The target is fibrillarin-like rRNA/tRNA 2'-O-methyltransferase.

Target sequence: MVEVVSVREHDRWRGVYVVELEDGSLRIATKNLVPGQRVYGERIFRYNGEEYREWNAYRSKLAAALLKGLIELPVKEGDRILYLGIASGTTASHMSDIIGPRGRIYGVEFAPRVMRDLLTVVRDRRNIFPILGDARFPEKYRHLVEGVDGLYADVAQPEQAAIVVRNARFFLRDGGYMLMAIKARSIDVTTEPSEVYKREIKTLMDGGLEIKDVVHLDPFDRDHAMIYAVMRR

Starting binder: QPPPLLAVRFPAKALGLAPLDEDDTEAERQSLRDFRDLADFLAEIAREDGLDLTIEPNPADPDLVRVIVREPA

Predicted structure:
């Protein structure tokens, strides 16, 4: 196993660390909020008494977006985040590390089998608050979520942008950020990937979200892009 | 009273708090089994970690119940 030479905070991505290994390779990581916990079998780096979790861009679309040149990382220490389609918590656990113990992720997941996997993560990672619910109907969990600084969406639903807009109107503050992972190869086999992006972007803009960046995630994820926007009320 | 660590809505049928429907499809029955498994797992976590687990009616939808986990008082 190649040993750690140094760990330093990234110049532009606060809460993200660059790990230099003996072979000269670089990895990105987050500082483990729950020392000893692995979430998805990721590599653990130890340096100067601190523990860092490798942020794998083949497993996390947000990591992929950063490495593909996302204009900025909007997730900050102390943020409250609504996460639609949190799944088993891979990307959410890194956001959990970045926002720290004073932040909170409200994680919406529809499938009880997937929620069961998430519970193994949140049991010891207490800044994630799981919600078993349907993101299409935010009114049904309105009372569980306070206003948020950010919204992250990775939902396998038709018209994901519409779902995002509905949730953003309930919860996302003016000036709050939105990150949405979208699979371009949708159910419409006759639609080019760029047409899917165009429709979703228009829906977001009509909903009051100003698009700041769109990043294609290949080679980490060949059929997805990340859309970054900011709420303008 | 401390805020809940989590609050999850379950079909009342999955927890034995409402009758099963003979007309449910196999997919619907599998979904109820998945909810039951989740509830059992949550109860185990709560017991192991010394947390309070309560089940409350959902006034907005009688087909659902709220399963709430909190630190003990």
């Amino acid at each position: 196993m190649v040993e750690v030479v140094s760990v330093r905070e990234h110049d532009r991505w606060r809460g993200v660390y660059v790990v230099e290994l003996e072979d000269g390779s670089l990895r990105i990581a987050t500082k483990n909020l729950v020392p000893g916990q692995r979430v998805y079998g990721e590599r653990i780096f130890r340096y100067n008494g601190e523990e860092y979790r490798e942020w794998n861009a083949y497993r996390s679309k947000l990591a992929a977006a950063l490495l593909k040149g996302l204009i900025e990382l909007p997730v900050k220490e102390g943020d409250r985040i609504l996460y639609l389609g949190i799944a088993s918590g891979t990307t959410a656990s890194h956001m959990s590390d970045i926002i720290g113990p004073r932040g909170r992720i409200y994680g919406v997941e529809f499938a009880p089998r997937v929620m069961r996997d998430l519970l193994t993560v949140v049991r010891d990672r207490r800044n994630i608050f799981p919600i078993l619910g349907d993101a299409r109907f935010p009114e049904k969990y309105r009372h569980l979520v306070e206003g948020v600084d950010g919204l992250y969406a990775d939902v396998a639903q038709p018209e994901q942008a519409a779902i995002v807009v509905r949730n953003a109107r309930f919860f996302l503050r003016d000036g709050g950020y939105m990150l949405m992972a979208i699979k371009a190869r949708s159910i419409d086999v006759t639609t080019e990937p760029s047409e899917v992006y165009k429709r979703e972007i228009k829906t977001l803009m009509d909903g009051g979200l100003e698009i700041k960046d769109v990043v294609h995630l290949d080679p980490f994820d060949r059929d997805h892009a990340m859309i970054y926007a900011v709420m303008r009320r | 009273q401390p805020p809940p660590l989590l609050a999850v809505r379950f079909p009342a049928k999955a927890l034995g708090l409402a009758p099963l429907d003979e007309d449910d499809t196999e997919a619907e029955r599998q979904s109820l089994r998945d909810f039951r498994d989740l509830a059992d797992f949550l109860a185990e976590i709560a017991r192991e970690d010394g947390l309070d687990l309560t089940i409350e009616p959902n006034p907005a939808d009688p087909d659902l119940v709220r399963v709430i986990v909190r630190e003990p008082a």

All structures and changes in binding described here are computed predictions, and none has been checked by experiment.

## R9->L + F35->H

Binder R9 hydrogen-bonds to the backbone of target K140, while binder F35 rests on target P112 and L132. What does R9->L + F35->H do?

The modelled interface improves, and this mutant becomes the parent, the design on which further substitutions are made and judged. L9 meets target Y141 and L144, and H35 keeps only P112. The new hydrophobic packing may help, but neither substitution is tested alone.

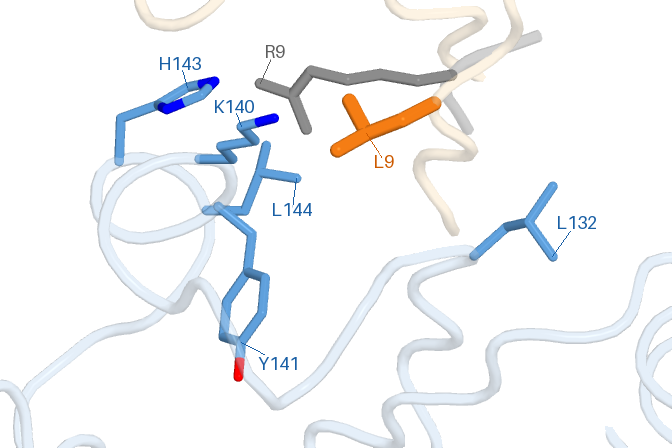
R9->L near target K140, Y141 and L144, with the old side chain gray, the new one orange and target residues blue. These views use one predicted model apiece and draw its polar contacts as dashes; only those that persist from model to model count as bonds in the text.

## H35->R

On the binder's helix, H35 touches target P112. Does H35->R make a difference?

The mutant is level with the parent in silico, so H35 stays. R35 keeps P112 and hydrogen-bonds to the backbone of target F110, and binder L64 reaches target K140. The cost of ordering a flexible arginine may cancel these gains.

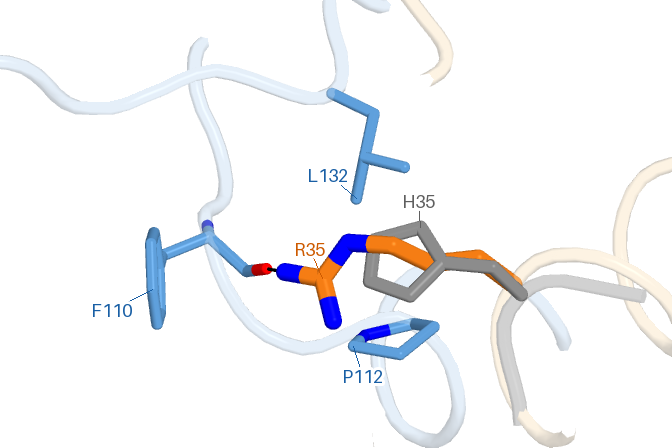
H35->R beside target F110, P112 and L132.

## L9->P

L9, on the binder's first strand, lies against target Y141 and L144. How does L9->P fare?

The modelled interface holds steady, and the parent is kept. P9 only grazes target L132 and L144, and binder A7 loses target F129. Leucine's packing here seems dispensable.

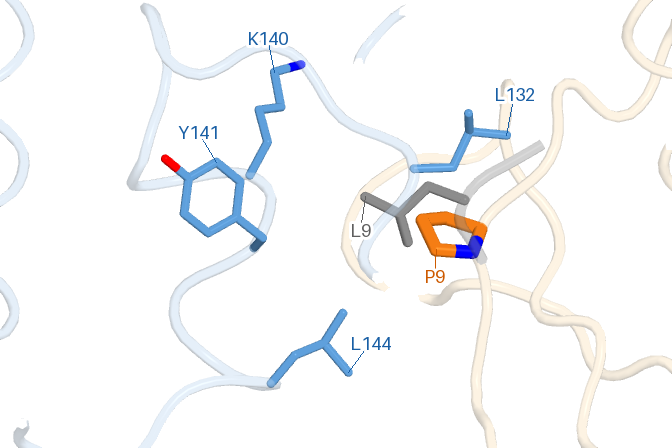
L9->P among target L132, K140, Y141 and L144.

## L5->Q + L9->V

Along that strand, binder L5 touches target R126, and L9 touches target Y141 and L144. What follows from L5->Q + L9->V?

Little changes in silico, and neither substitution is kept. Q5 still meets R126, while V9 just brushes target L132 and L144. Both positions appear to allow some variety.

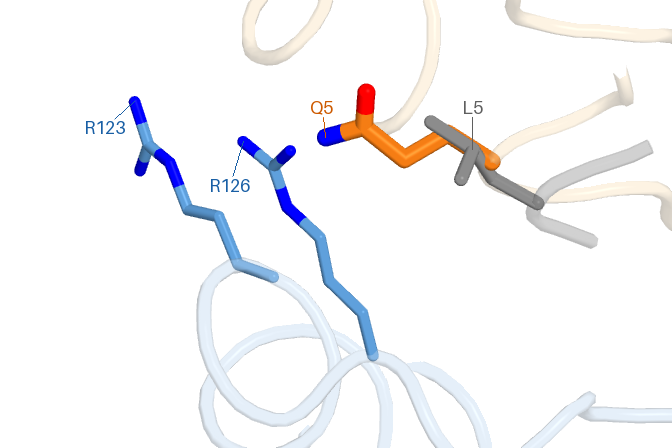
L5->Q beside target R123 and R126.

## V8->L

Binder V8, also on the first strand, contacts only target L132. What does the extra carbon of V8->L do?

The mutant outperforms the parent by a wide margin in silico and replaces it. L8 contacts target M115, P130 and I131 as well as L132. Its longer reach probably fills a hydrophobic hollow that valine leaves partly empty.

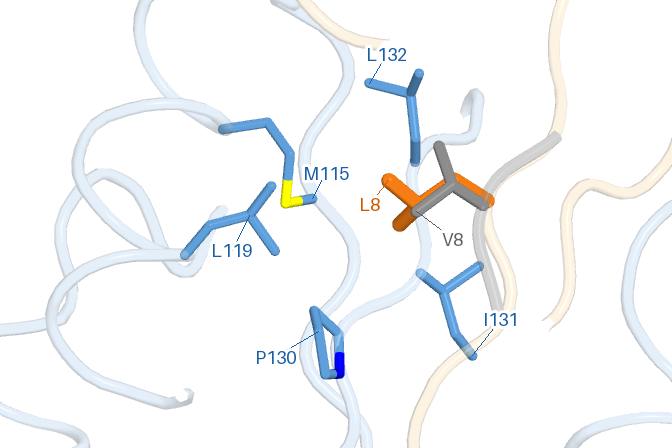
V8->L among target M115, P130, I131 and L132.

## L38->F + R66->N

The binder's helix sets L38 against target P112, M115, R116 and L132, and R66 on its third strand touches and hydrogen-bonds to target H143. How does L38->F + R66->N compare?

The modelled interface deteriorates, so the parent stands. F38 adds target L119, as does binder L6, and binder A7 gains backbone hydrogen bonds to target P130 and L132. However, N66 has no lasting contact, and binder L8 loses target M115, P130 and I131. The ring may crowd L8, though either substitution could be responsible.

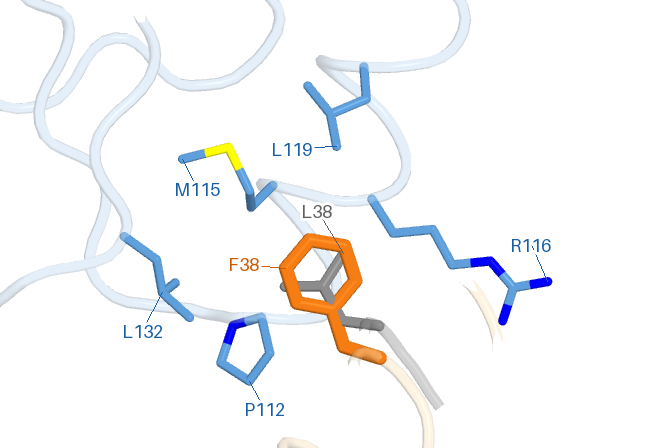
L38->F among target P112, M115, R116, L119 and L132.

## H35->T + D61->W

Binder H35 touches target P112, and D61, in a binder loop, forms a salt bridge with target K140. What happens with H35->T + D61->W?

This pair underperforms in silico and is dropped. T35 keeps P112, while W61 lies against target E139 and K140 without a salt bridge. Losing the charge pair is a plausible cause, although T35 may contribute.

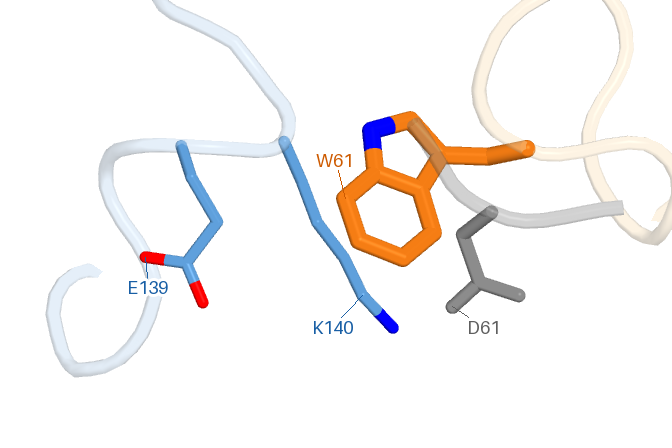
D61->W beside target E139 and K140.

## L8->R + E48->D

Binder L8 sits among target M115, P130, I131 and L132, and E48 on the binder's helix pairs with target R123. What comes of L8->R + E48->D?

The mutant underperforms severely in silico and is discarded. It cannot be placed reliably on the target, so its contacts are unknown. A charge in the hydrophobic hollow is the likeliest problem, though the shorter D48 might also reach R123 less easily.

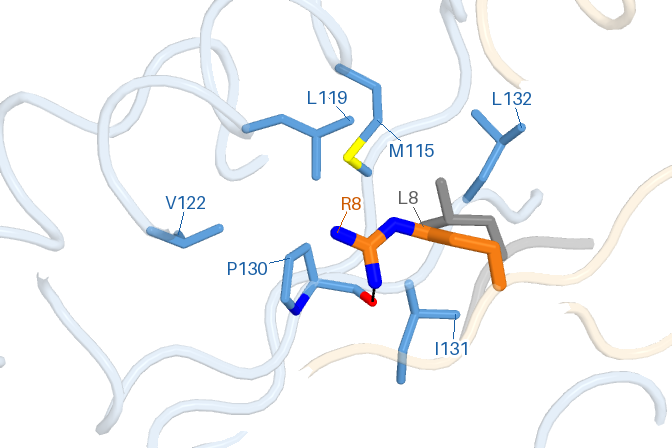
L8->R with target M115, L119, P130, I131 and L132.

## P4->I + D49->A

Binder loop residue P4 leans on target F129, and D49 on the binder's helix makes another salt bridge to target R123. Does P4->I + D49->A matter?

The modelled interface deteriorates, and the parent remains. I4 keeps F129, but A49 has no stable partner. Binder F41, L42 and I45 lose target T120, L119 and R123, respectively, which suggests that the salt bridge helps seat this end of the helix.

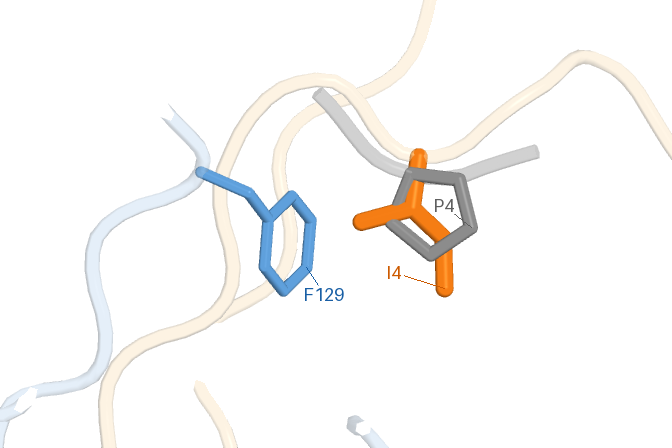
P4->I beside target F129.

## L38->R

Binder L38 nestles between target P112, M115, R116 and L132. What is the effect of L38->R?

The modelled interface deteriorates sharply, so L38 stays. No dependable bound arrangement emerges. This largely nonpolar site probably cannot compensate for stripping water from a charged group, and the target's nearby arginines may repel it.

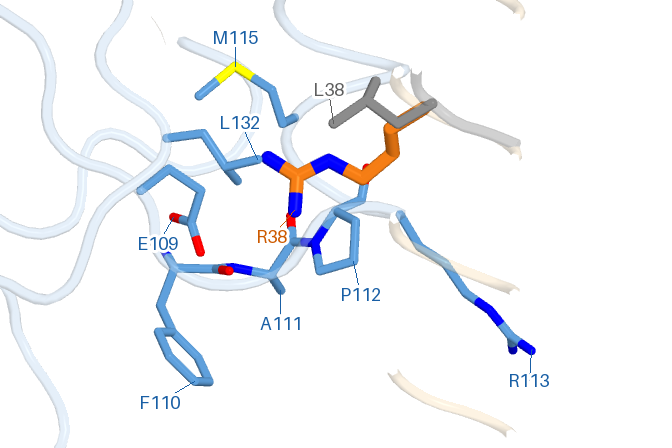
L38->R laid onto the parent's pose, near target P112, R113, M115 and L132.

## F10->W

F10, on the binder's first strand, rests on target L132. How does the larger ring of F10->W do?

It underperforms in silico and is not kept. W10 still touches L132, and binder L9 gains target K140. These contacts do not explain the decline.

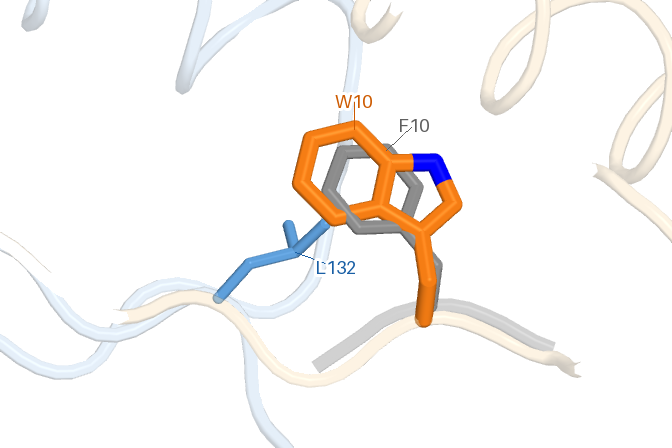
F10->W beside target L132.

## L8->V + P11->D

Binder L8 contacts target M115, P130, I131 and L132, whereas P11, further along the binder strand, has no regular partner. Where does L8->V + P11->D land?

The mutant underperforms the parent in silico and is set aside. V8 reaches only L132, and D11 finds no partner either. This fits the earlier advantage of leucine over valine, although an effect of D11 cannot be excluded.

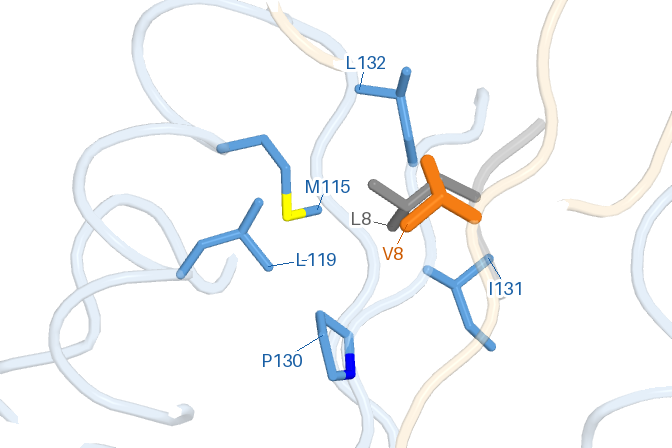
L8->V among target M115, P130, I131 and L132.

## F41->D

From the binder's helix, F41 covers target R116, L119 and T120. What does F41->D bring?

The modelled interface deteriorates, and F41 is retained. D41 forms a salt bridge with R116 but gives up L119 and T120, while binder L38 and I45 pick up L119. The charge pair seems to be worth less than the ring's broad packing.

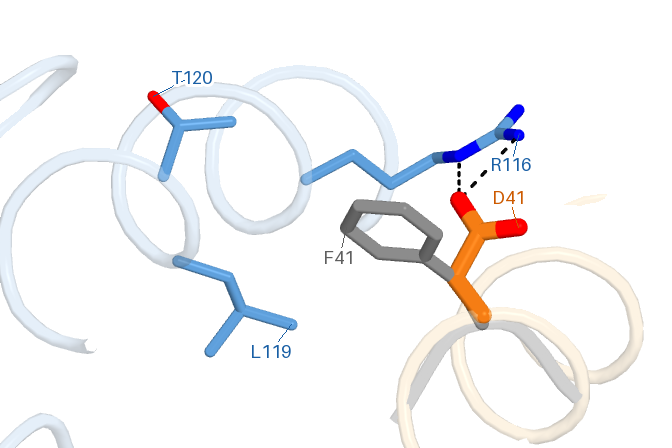
F41->D beside target R116, L119 and T120.

## P4->V

Binder P4 lies against target F129. Does P4->V shift the prediction?

The two designs are comparable in silico, so P4 stays. V4 also meets F129, while binder A7 loses target L144. Either small nonpolar side chain apparently serves here.

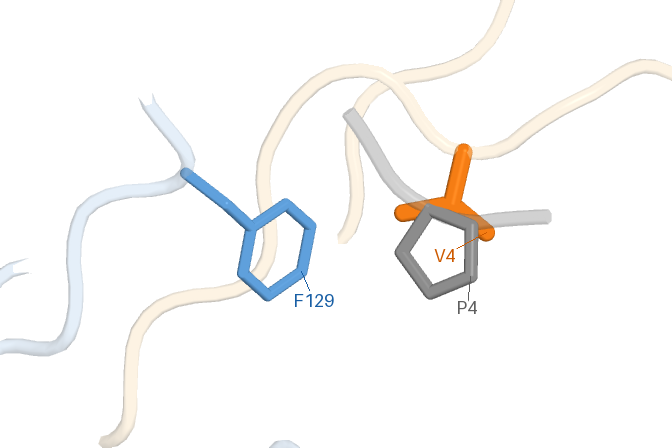
P4->V beside target F129.

## L8->Y + F41->W

Binder L8 touches target M115, P130, I131 and L132, and binder F41 spans target R116, L119 and T120. What if both grow, in L8->Y + F41->W?

The modelled interface deteriorates greatly, and neither is kept. Y8 trades I131 for L119, and W41 keeps the same partners. The contacts alone do not explain so large a drop. Tyrosine may be too bulky or polar for the hollow, and W41 may share the blame.

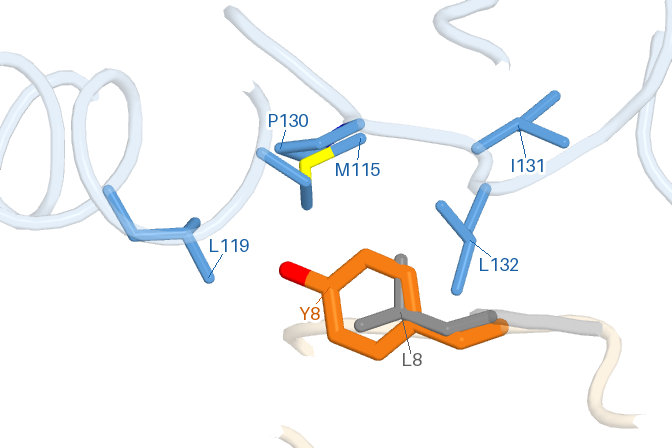
L8->Y among target M115, L119, P130, I131 and L132.

## L6->I + R66->D

L6, on the binder's first strand, touches target P130, and binder R66 lies against target H143 and hydrogen-bonds to it. How does L6->I + R66->D turn out?

The modelled interface improves greatly, making this mutant the parent. I6 adds target L119, and D66 keeps the hydrogen bond. Binder A7 gains backbone hydrogen bonds to target P130 and L132, although binder L8 loses target P130 and I131.

Isoleucine favors strand geometry and may steady this pairing, while aspartate may suit the region around target K140. Neither is tested alone, and the same backbone bonds appear in the underperforming L38->F + R66->N, so they do not guarantee a gain.

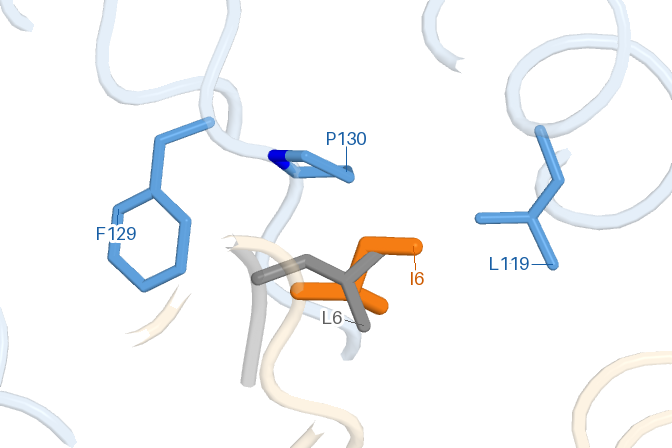
L6->I beside target L119, F129 and P130.

## L9->Y + N58->W

Binder L9 now touches target K140 and shares a backbone hydrogen bond with target L132. N58, in a binder loop, hydrogen-bonds to the backbone of K140. What results from L9->Y + N58->W?

The mutant underperforms heavily in silico, leaving the parent in place. Y9 only skims target L132, G133, D134 and K140, and W58 rests on target K140 and H143 without the hydrogen bond. Binder A7 loses both backbone bonds. One or both large rings may be prying the strand from the target.

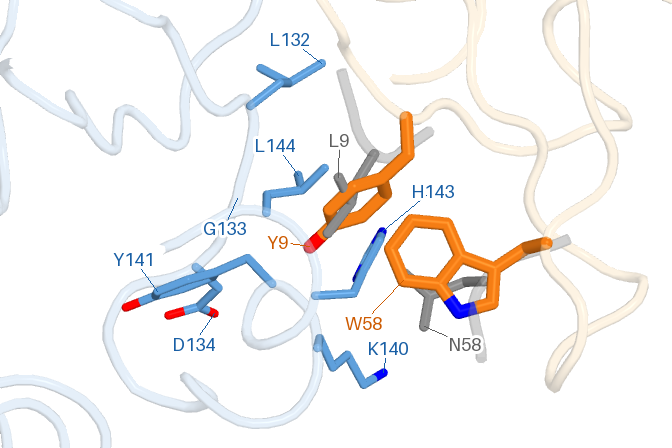
L9->Y + N58->W near target L132, G133, D134, K140 and H143.

## What the target favors

The best design overall carries L6->I + V8->L + R9->L + F35->H + R66->D and far outperforms the starting binder in silico.

Its sequence is: QPPPLIALLFPAKALGLAPLDEDDTEAERQSLRDHRDLADFLAEIAREDGLDLTIEPNPADPDLVDVIVREPA

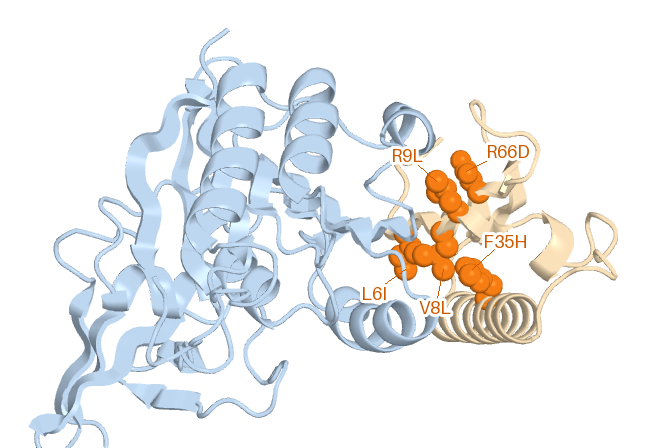
The final complex, with the target pale blue, the binder pale orange and side chains that differ from the start as orange spheres.

The predictions favor a binder strand that pairs with the target's backbone at P130 and L132, alongside a helix that helps cover target P112, M115 and L119. Well-fitted hydrophobic side chains carry this interface: leucine at binder positions 8 and 38, and phenylalanine at 10 and 41. Isoleucine at 6 and aspartate at 66 are favored as a pair.

Around that core, the preferred models keep acidic binder residues at 48 and 49 facing target R123 and at 61 facing target K140, along with the hydrogen bond from binder N58. Binder positions 4, 5, 9 and 35 accept some substitutions with little predicted effect.

The predictions disfavor arginine at binder position 38, aspartate at 41, tryptophan at 10 and the shorter valine at 8. Arginine at 8 and larger aromatic side chains at 8, 9, 38, 41, 58 and 61 also look best avoided, though that evidence comes only from paired substitutions.